# Nanobody edits against YtxJ

The target was the bacterial bacillithiol system redox-active protein YtxJ.

Target sequence: MNKLQSVEDLAEALHESIERPILLFKHSLTCPISTRALNELQSYLEHADSRISYKLITVQTARGVSDEAASKLRLTHQSPQAILVRNGREVWSASHFDITASALAEAIRRAVG

Starting nanobody, numbered sequentially: QVQLQESGGGLVQAGGSLRLSCAASGSSGSLESVGWYRQAPGKQREFVAISVNTIIIYAGSVKGRFTISRDNAKNTVYLQMNSLEPEDTAVYYCNVYASRVKYWGQGTQVTVSA

The two are predicted to dock like this:
């Protein structure tokens, strides 16, 4: 899972979303809800679909990236937040307790298949 | 096969403007996205701007000075470069996605003199 640390990294991920779907995951280092959501993502990643790319945005160390993603995708910032992007457009998102391994698997299966 | 031809580069004095063009041929569909990158001598290629769907993102060093645009009727993309600085000197490359495949142009030299 690649970390997005600059606006350039985000721009390249959005460009890549033409070729394959991109999952953006916004994580907060200081939030228990975000830690739980990250554990759900990690559980999903044990059997991750290889046809999409997985990107991590750590809000505390990449706030500019988090803000740019919210602005360009026209989504209200949430932390934690999972965003599935295809062709530079959000096609699915979830936040807080809605981020579960099963919700991720279902959304990703629909986006690739 | 998609072929990209960049043009519009050249020598310009600091404070000047150039408009780069990237003409795509051989594509059976519209361009899905456009990227502009640049590489200065001895440095790695760096991001300048992208246009994907309705999203446009610029590198911080060019934001407010450069503008990306398209003419879909001509299958051509542009990079308008204003207020050029010597630090903008580089070979500029365009890329596009067509049919989910990425294609690169051959590059055009931009030289900004003090």

Every structure and effect on binding described here was computed rather than measured.

## Ser33Phe

Here Ser33Phe sharply lowered predicted binding. Ser33, in the binder's CDR1, had hydrogen-bonded to target His15 and rested against Ile18, both on one helix. Phenylalanine has no hydroxyl and needs far more room, which may explain why no reliable pose emerged. The starting design remained the running best.

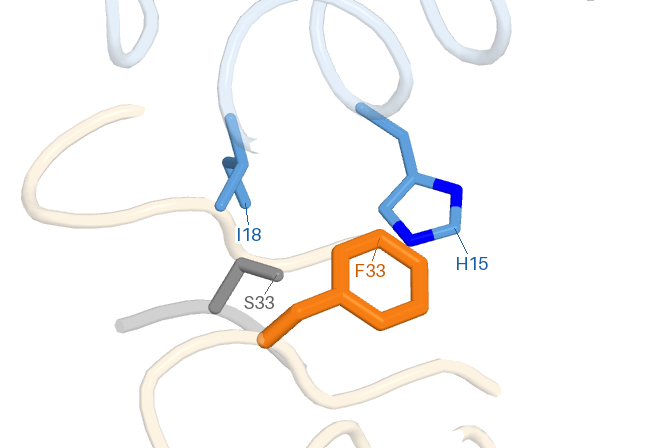
Ser33Phe near target His15 and Ile18, with the old side chain gray, the new one orange and target residues blue. Dashes in these pictures mark polar contacts in a single prediction; the text goes by what most predictions agree on, which may be fewer bonds.

## Ile55Tyr/Ile57Trp

The model suggested that Ile55Tyr/Ile57Trp left affinity far lower than before. In CDR2, Ile55 had lain against target Leu14, Lys72 and Gly88, and Ile57 against Ala11 and Lys72. The variant could not be placed with confidence. The aromatic rings may have crowded this patch, though neither edit could be blamed individually.

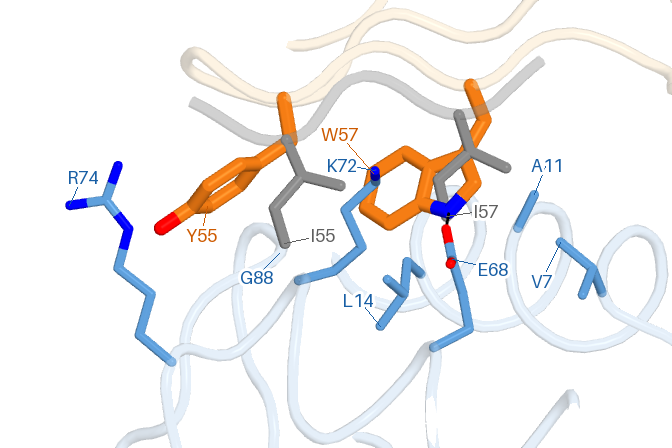
Ile55Tyr/Ile57Trp with target residues including Ala11, Leu14, Lys72 and Gly88.

## Ile50Lys/Ile55Arg

Ile50Lys/Ile55Arg presumably made the binder inferior to the running best. Ile50, also in CDR2, had covered target Ala11, while Ile55 met Leu14, Lys72 and Gly88. No dependable pose was found. Putting positive charges on largely nonpolar contacts, close to the target's own Lys72, was a plausible cause.

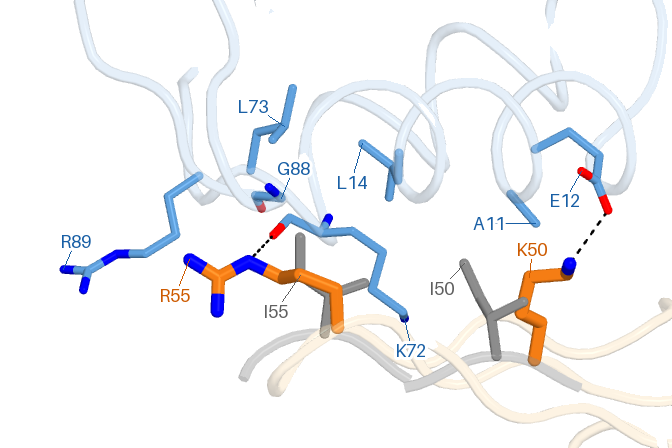
Ile50Lys/Ile55Arg with target residues including Ala11, Glu12, Leu14 and Lys72.

## Ile57Asp

Carrying Ile57Asp, the nanobody was probably a much weaker binder than the running best. Aspartate might in principle pair with target Lys72, but the model settled on no convincing complex. Isoleucine had likely been using the hydrocarbon stem of that lysine, together with Ala11, as a greasy surface, which a short, charged side chain would suit poorly.

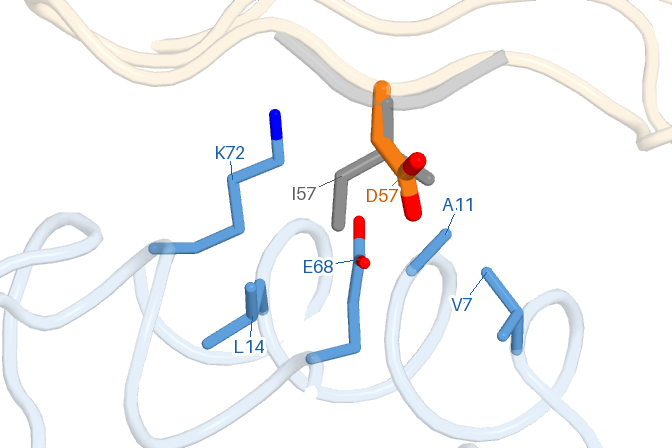
Ile57Asp laid onto the earlier design's pose, near target Val7, Ala11, Leu14, Glu68 and Lys72.

## Ala98Arg/Arg100Leu

With Ala98Arg/Arg100Leu, predicted binding moved upward, and this variant became the running best. In CDR3, Ala98 had made no consistent contact, and Arg98 only grazed target Glu19. Arg100 had hydrogen-bonded to the Glu19 backbone, whereas Leu100 settled against Glu19 and Arg20.

Elsewhere, binder Tyr37 and Ile50 picked up contact with target Glu12, and Val52 with Leu14, while Tyr97 lost Ile18. Removing a positive charge near target Arg20 may have helped, but the two edits were not tested separately.

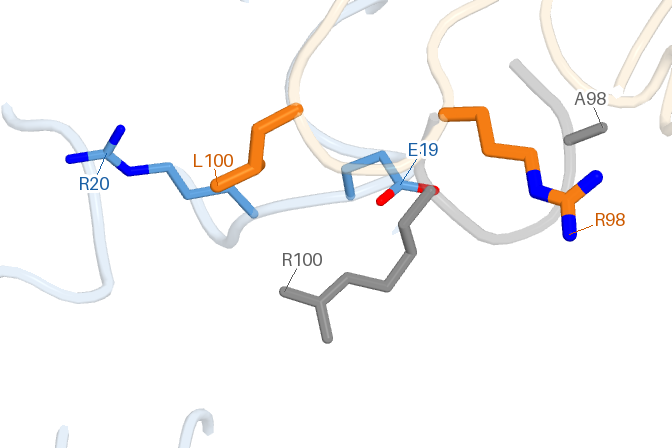
Ala98Arg/Arg100Leu beside target Glu19 and Arg20, with the old binder laid onto the new pose.

## Tyr97Thr

With Tyr97Thr, the modelled binder engaged the target far less readily. The tyrosine in CDR3 had spread across target His15, Glu16 and Glu19. Threonine was probably too short to cover that stretch of helix, and the variant had no trustworthy pose.

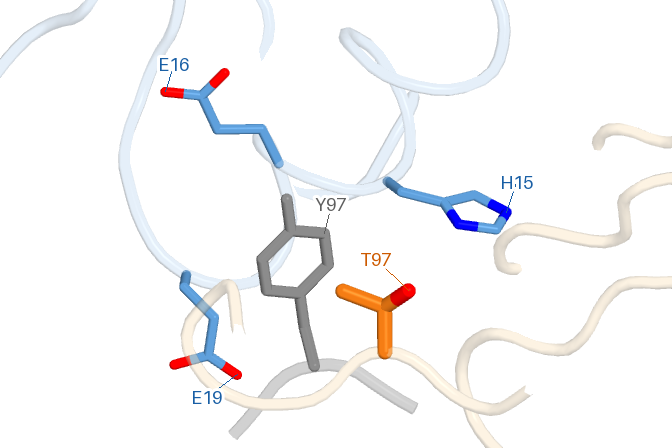
Tyr97Thr beside target His15, Glu16 and Glu19.

## Ser33Val/Ser99Thr

Here Ser33Val/Ser99Thr cut predicted binding steeply, leaving the pose uncertain. Valine could not reproduce the hydrogen bond from Ser33 to target His15. Ser99, in CDR3, had bonded to target Glu19 through its backbone, which threonine could in principle also do. That made position 33 the likelier culprit, although added branching at either site could have interfered.

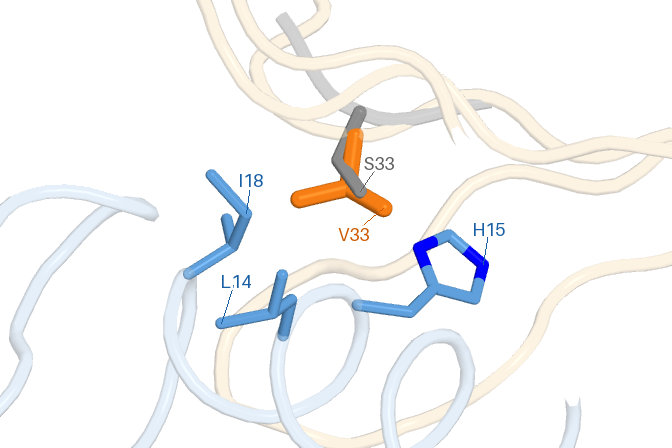
Ser33Val laid onto the earlier design's pose, near target Leu14, His15 and Ile18.

## Tyr58Arg/Val96Phe

The model suggested that Tyr58Arg/Val96Phe left affinity lower than before. Tyr58, in CDR2, had only brushed target Val7, and arginine found no consistent partner. In CDR3, Phe96 stayed as marginal to target His15 as valine had been. Such small contact changes did not explain the decline.

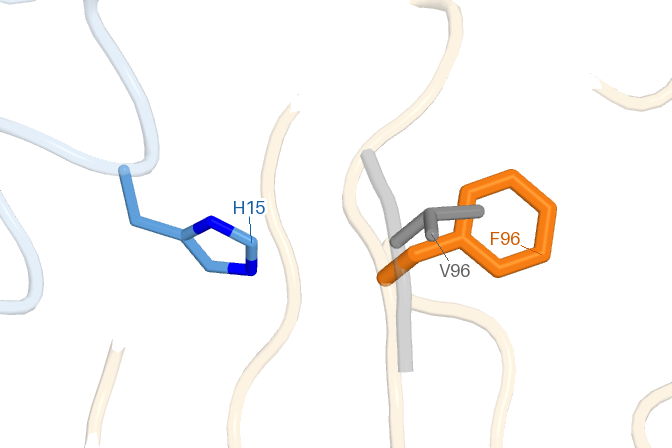
Val96Phe near target His15.

## Lys102Arg

As a binder of the target, the Lys102Arg variant was presumably inferior to the running best. Both side chains at this CDR3 position formed a salt bridge with target Glu12, so the contacts gave no clear reason. Arginine's broader, flat head group may have fitted less comfortably than lysine's compact amine.

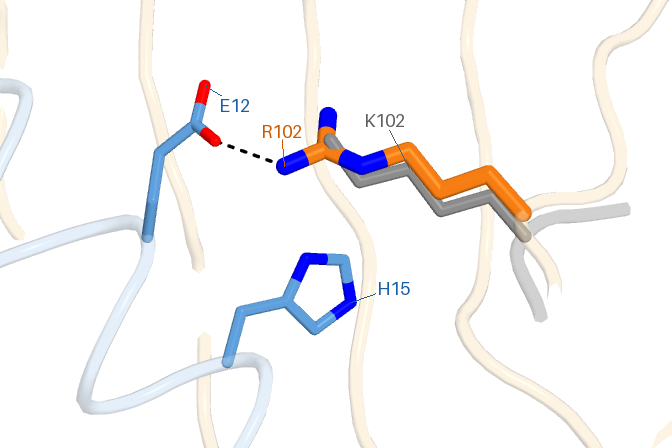
Lys102Arg beside target Glu12 and His15.

## Ser33Asn

Carrying Ser33Asn, the nanobody was probably a far weaker binder than the running best. Asparagine still touched target Ile18 but lost the hydrogen bond to His15. Binder Tyr37 and Ile50 also came away from target Glu12, and Ile57 from Leu10. Polarity alone was apparently insufficient, and serine's short reach probably mattered too.

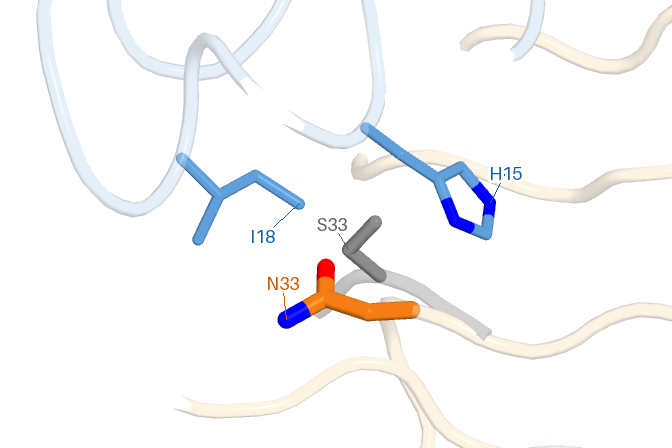
Ser33Asn beside target His15 and Ile18.

## Tyr58Phe

For Tyr58Phe, the direction of computed binding was upward, making it the new running best. The edit removed the hydroxyl while keeping the ring. Tyrosine had skimmed target Val7, and phenylalanine made no lasting contact, so the interface did not account for the gain. Any benefit may have been indirect, through the seating of CDR2.

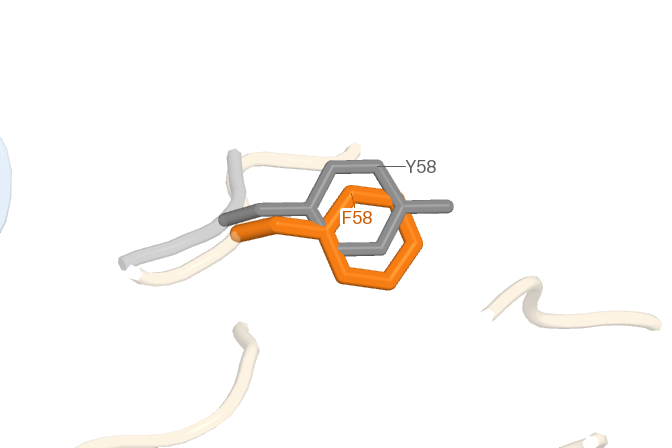
Tyr58Phe, with no target residue close enough to be drawn.

## Lys102Glu

With Lys102Glu, the binder was expected to bind the target much less readily. The edit replaced the positive partner of target Glu12 with another negative charge, and no credible pose resulted. Trading a salt bridge for repulsion was the likely reason, and it fitted the milder cost of arginine, which had kept the charge.

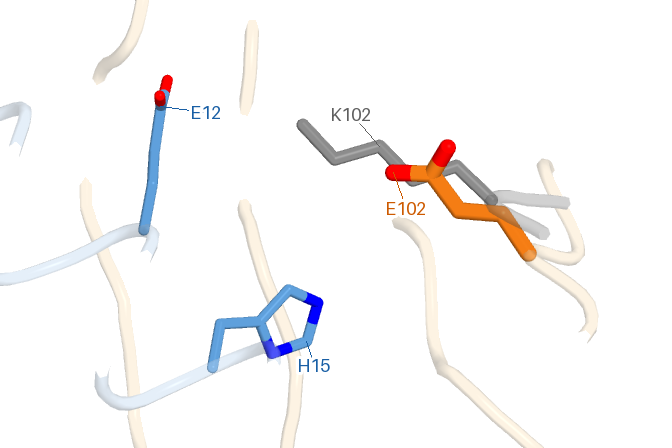
Lys102Glu near target Glu12 and His15.

## Ser33Leu/Tyr97Arg

Here Ser33Leu/Tyr97Arg lowered predicted binding by a wide margin. The nanobody adopted a different pose. Leu33 lay against target Glu8 and Glu12 instead of His15 and Ile18, and Arg97 formed a salt bridge with Glu12 in place of tyrosine's spread over His15, Glu16 and Glu19. The new ion pair apparently could not make up for abandoning the original fit.

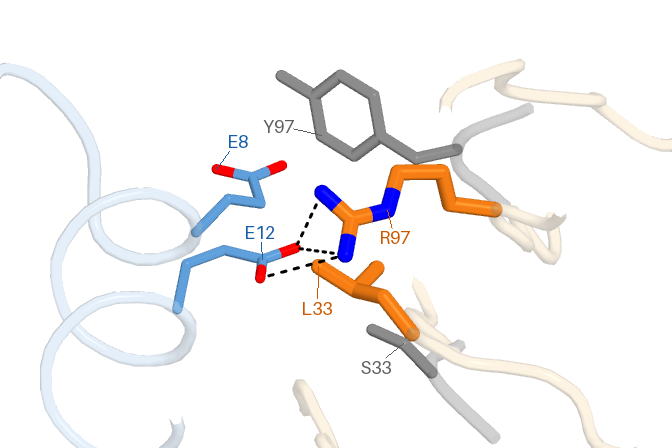
Ser33Leu/Tyr97Arg near target Glu8 and Glu12, with the old binder laid onto the new pose.

## Ile55Ala/Tyr97Trp

The model suggested that Ile55Ala/Tyr97Trp left affinity higher than before, and both edits were carried forward in a new running best. Ile55 had by then been leaning only on target Lys72, and alanine made glancing contact with Leu14, Lys72 and Gly88. Trp97 covered the same His15, Glu16 and Glu19 as tyrosine, using a larger ring system.

The backbone of binder Gly35 gained a hydrogen bond to target His15, and Val52 reached Asn87 and Gly88. Binder Glu32 lost target Ile18, and Leu100 lost Arg20. Less bulk at 55 may have let CDR2 sit closer, and tryptophan may have covered the helix better, but their contributions could not be separated.

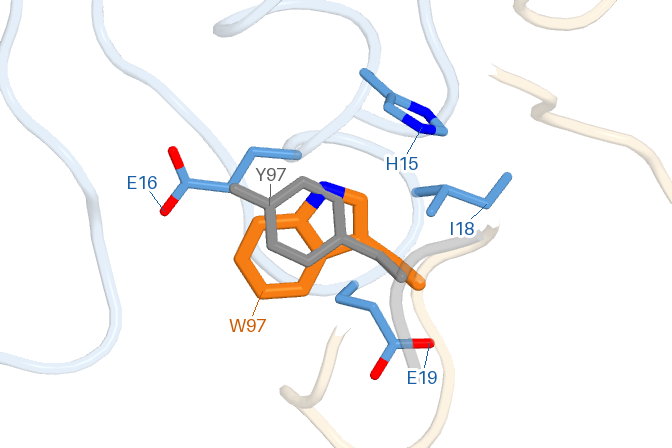
Tyr97Trp beside target His15, Glu16, Ile18 and Glu19.

## Asn95Arg

Asn95Arg presumably made the binder far inferior to the running best. Asn95, at the base of CDR3, had hydrogen-bonded to target His15. Although target Glu12 offered an opposite charge nearby, the model could not position the variant reliably. Arginine was probably too long for the close polar contact that asparagine had made.

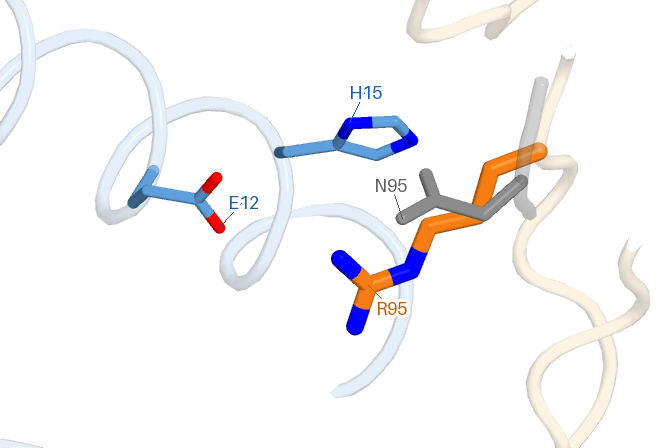
Asn95Arg near target Glu12 and His15.

## Arg98Lys

Carrying Arg98Lys, the nanobody was probably no different a binder from the running best, which kept its arginine. Either side chain made only fleeting contact with target Glu19. This peripheral position seemed indifferent to which positive group it held.

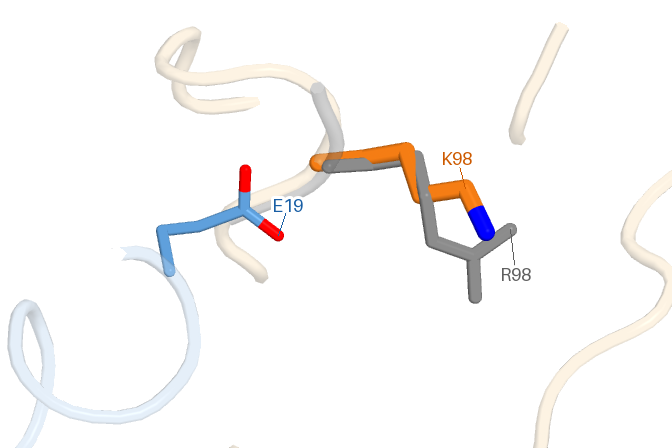
Arg98Lys near target Glu19.

## Phe58Ile

With Phe58Ile, predicted binding went steeply downward. In the running best, Phe58 just reached target Val7, while isoleucine made no regular contact. The larger changes lay elsewhere: binder Gly35 and Asn95 lost their hydrogen bonds to target His15, and Ile50 lost Glu12. The ring may therefore have supported the binder's own shape in a way that a branched side chain could not.

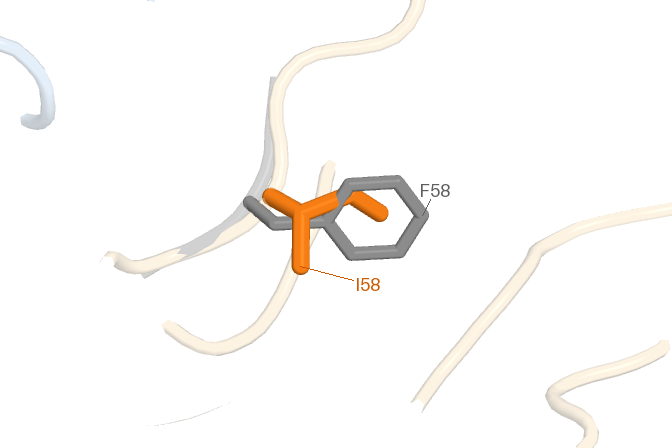
Phe58Ile, with no target residue near enough to be shown.

## Ser33Thr/Ser99Phe

With Ser33Thr/Ser99Phe, the modelled binder bound the target far less readily, and the running best stood. Thr33 kept the hydrogen bond to target His15 but rested against that residue instead of Ile18. Phe99 lay against Glu19, and its backbone hydrogen bond moved from Glu19 to His15.

The pose shifted. Binder Tyr37 switched its hydrogen bond from target Glu12 to Glu8, Gly35 lost His15 and Phe47 lost Ala11, while Glu32 gained Ile18 and Ile57 gained Val7. Extra bulk at either edited site may have pushed the binder out of register.

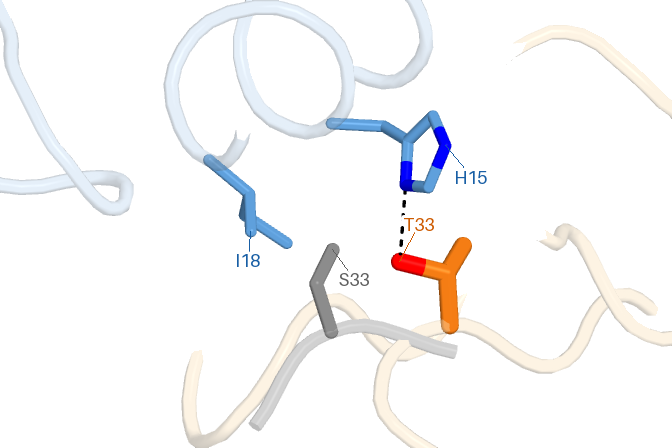
Ser33Thr beside target His15 and Ile18.

## The best design overall

The best design carried Ile55Ala/Tyr58Phe/Tyr97Trp/Ala98Arg/Arg100Leu. It was predicted to bind far better than the starting nanobody, with a confidently modelled interface.

Final sequence: QVQLQESGGGLVQAGGSLRLSCAASGSSGSLESVGWYRQAPGKQREFVAISVNTAIIFAGSVKGRFTISRDNAKNTVYLQMNSLEPEDTAVYYCNVWRSLVKYWGQGTQVTVSA

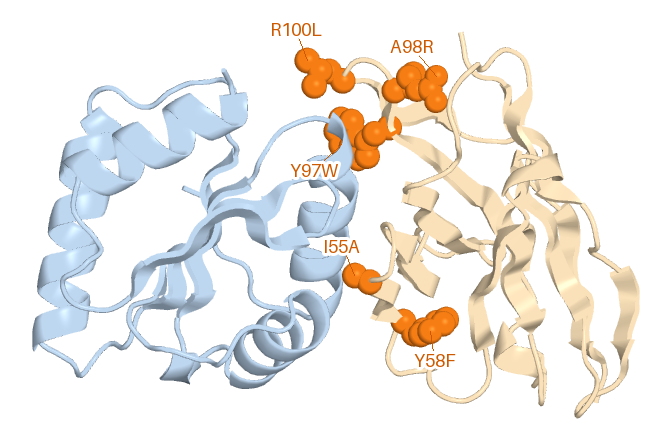
The whole final complex, with the target pale blue, the binder pale orange and side chains that differ from the start as orange spheres.

## What YtxJ wants from a binder

The predictions favored a close fit around target His15, with hydrogen bonds from binder Ser33, Asn95 and the Gly35 backbone. Compact polar side chains suited 33 and 95, and every variant that replaced either fared much worse. Position 97 favored a broad aromatic ring across target His15, Glu16 and Glu19, while the backbone at 99 and 100 bonded to Glu19. Target Glu12 was best met by lysine at 102, alongside a hydrogen bond from framework Tyr37.

The nonpolar contacts came from binder Phe47, Ile50, Val52 and Ile57, around target Leu10, Ala11, Leu14 and the stem of Lys72. Binder Asn53 and the Ile56 backbone secured that edge with hydrogen bonds to target Asn87 and Lys72, respectively. Phenylalanine was preferred at 58 despite minimal contact. Alanine at 55 and leucine at 100 each belonged to a favorable pair of edits, and 98 accepted arginine or lysine.

The predictions argued against extra bulk at 33 or 95, large rings or charges in the nonpolar CDR2 patch, losing the ring at 58 or 97, and placing an acid opposite target Glu12.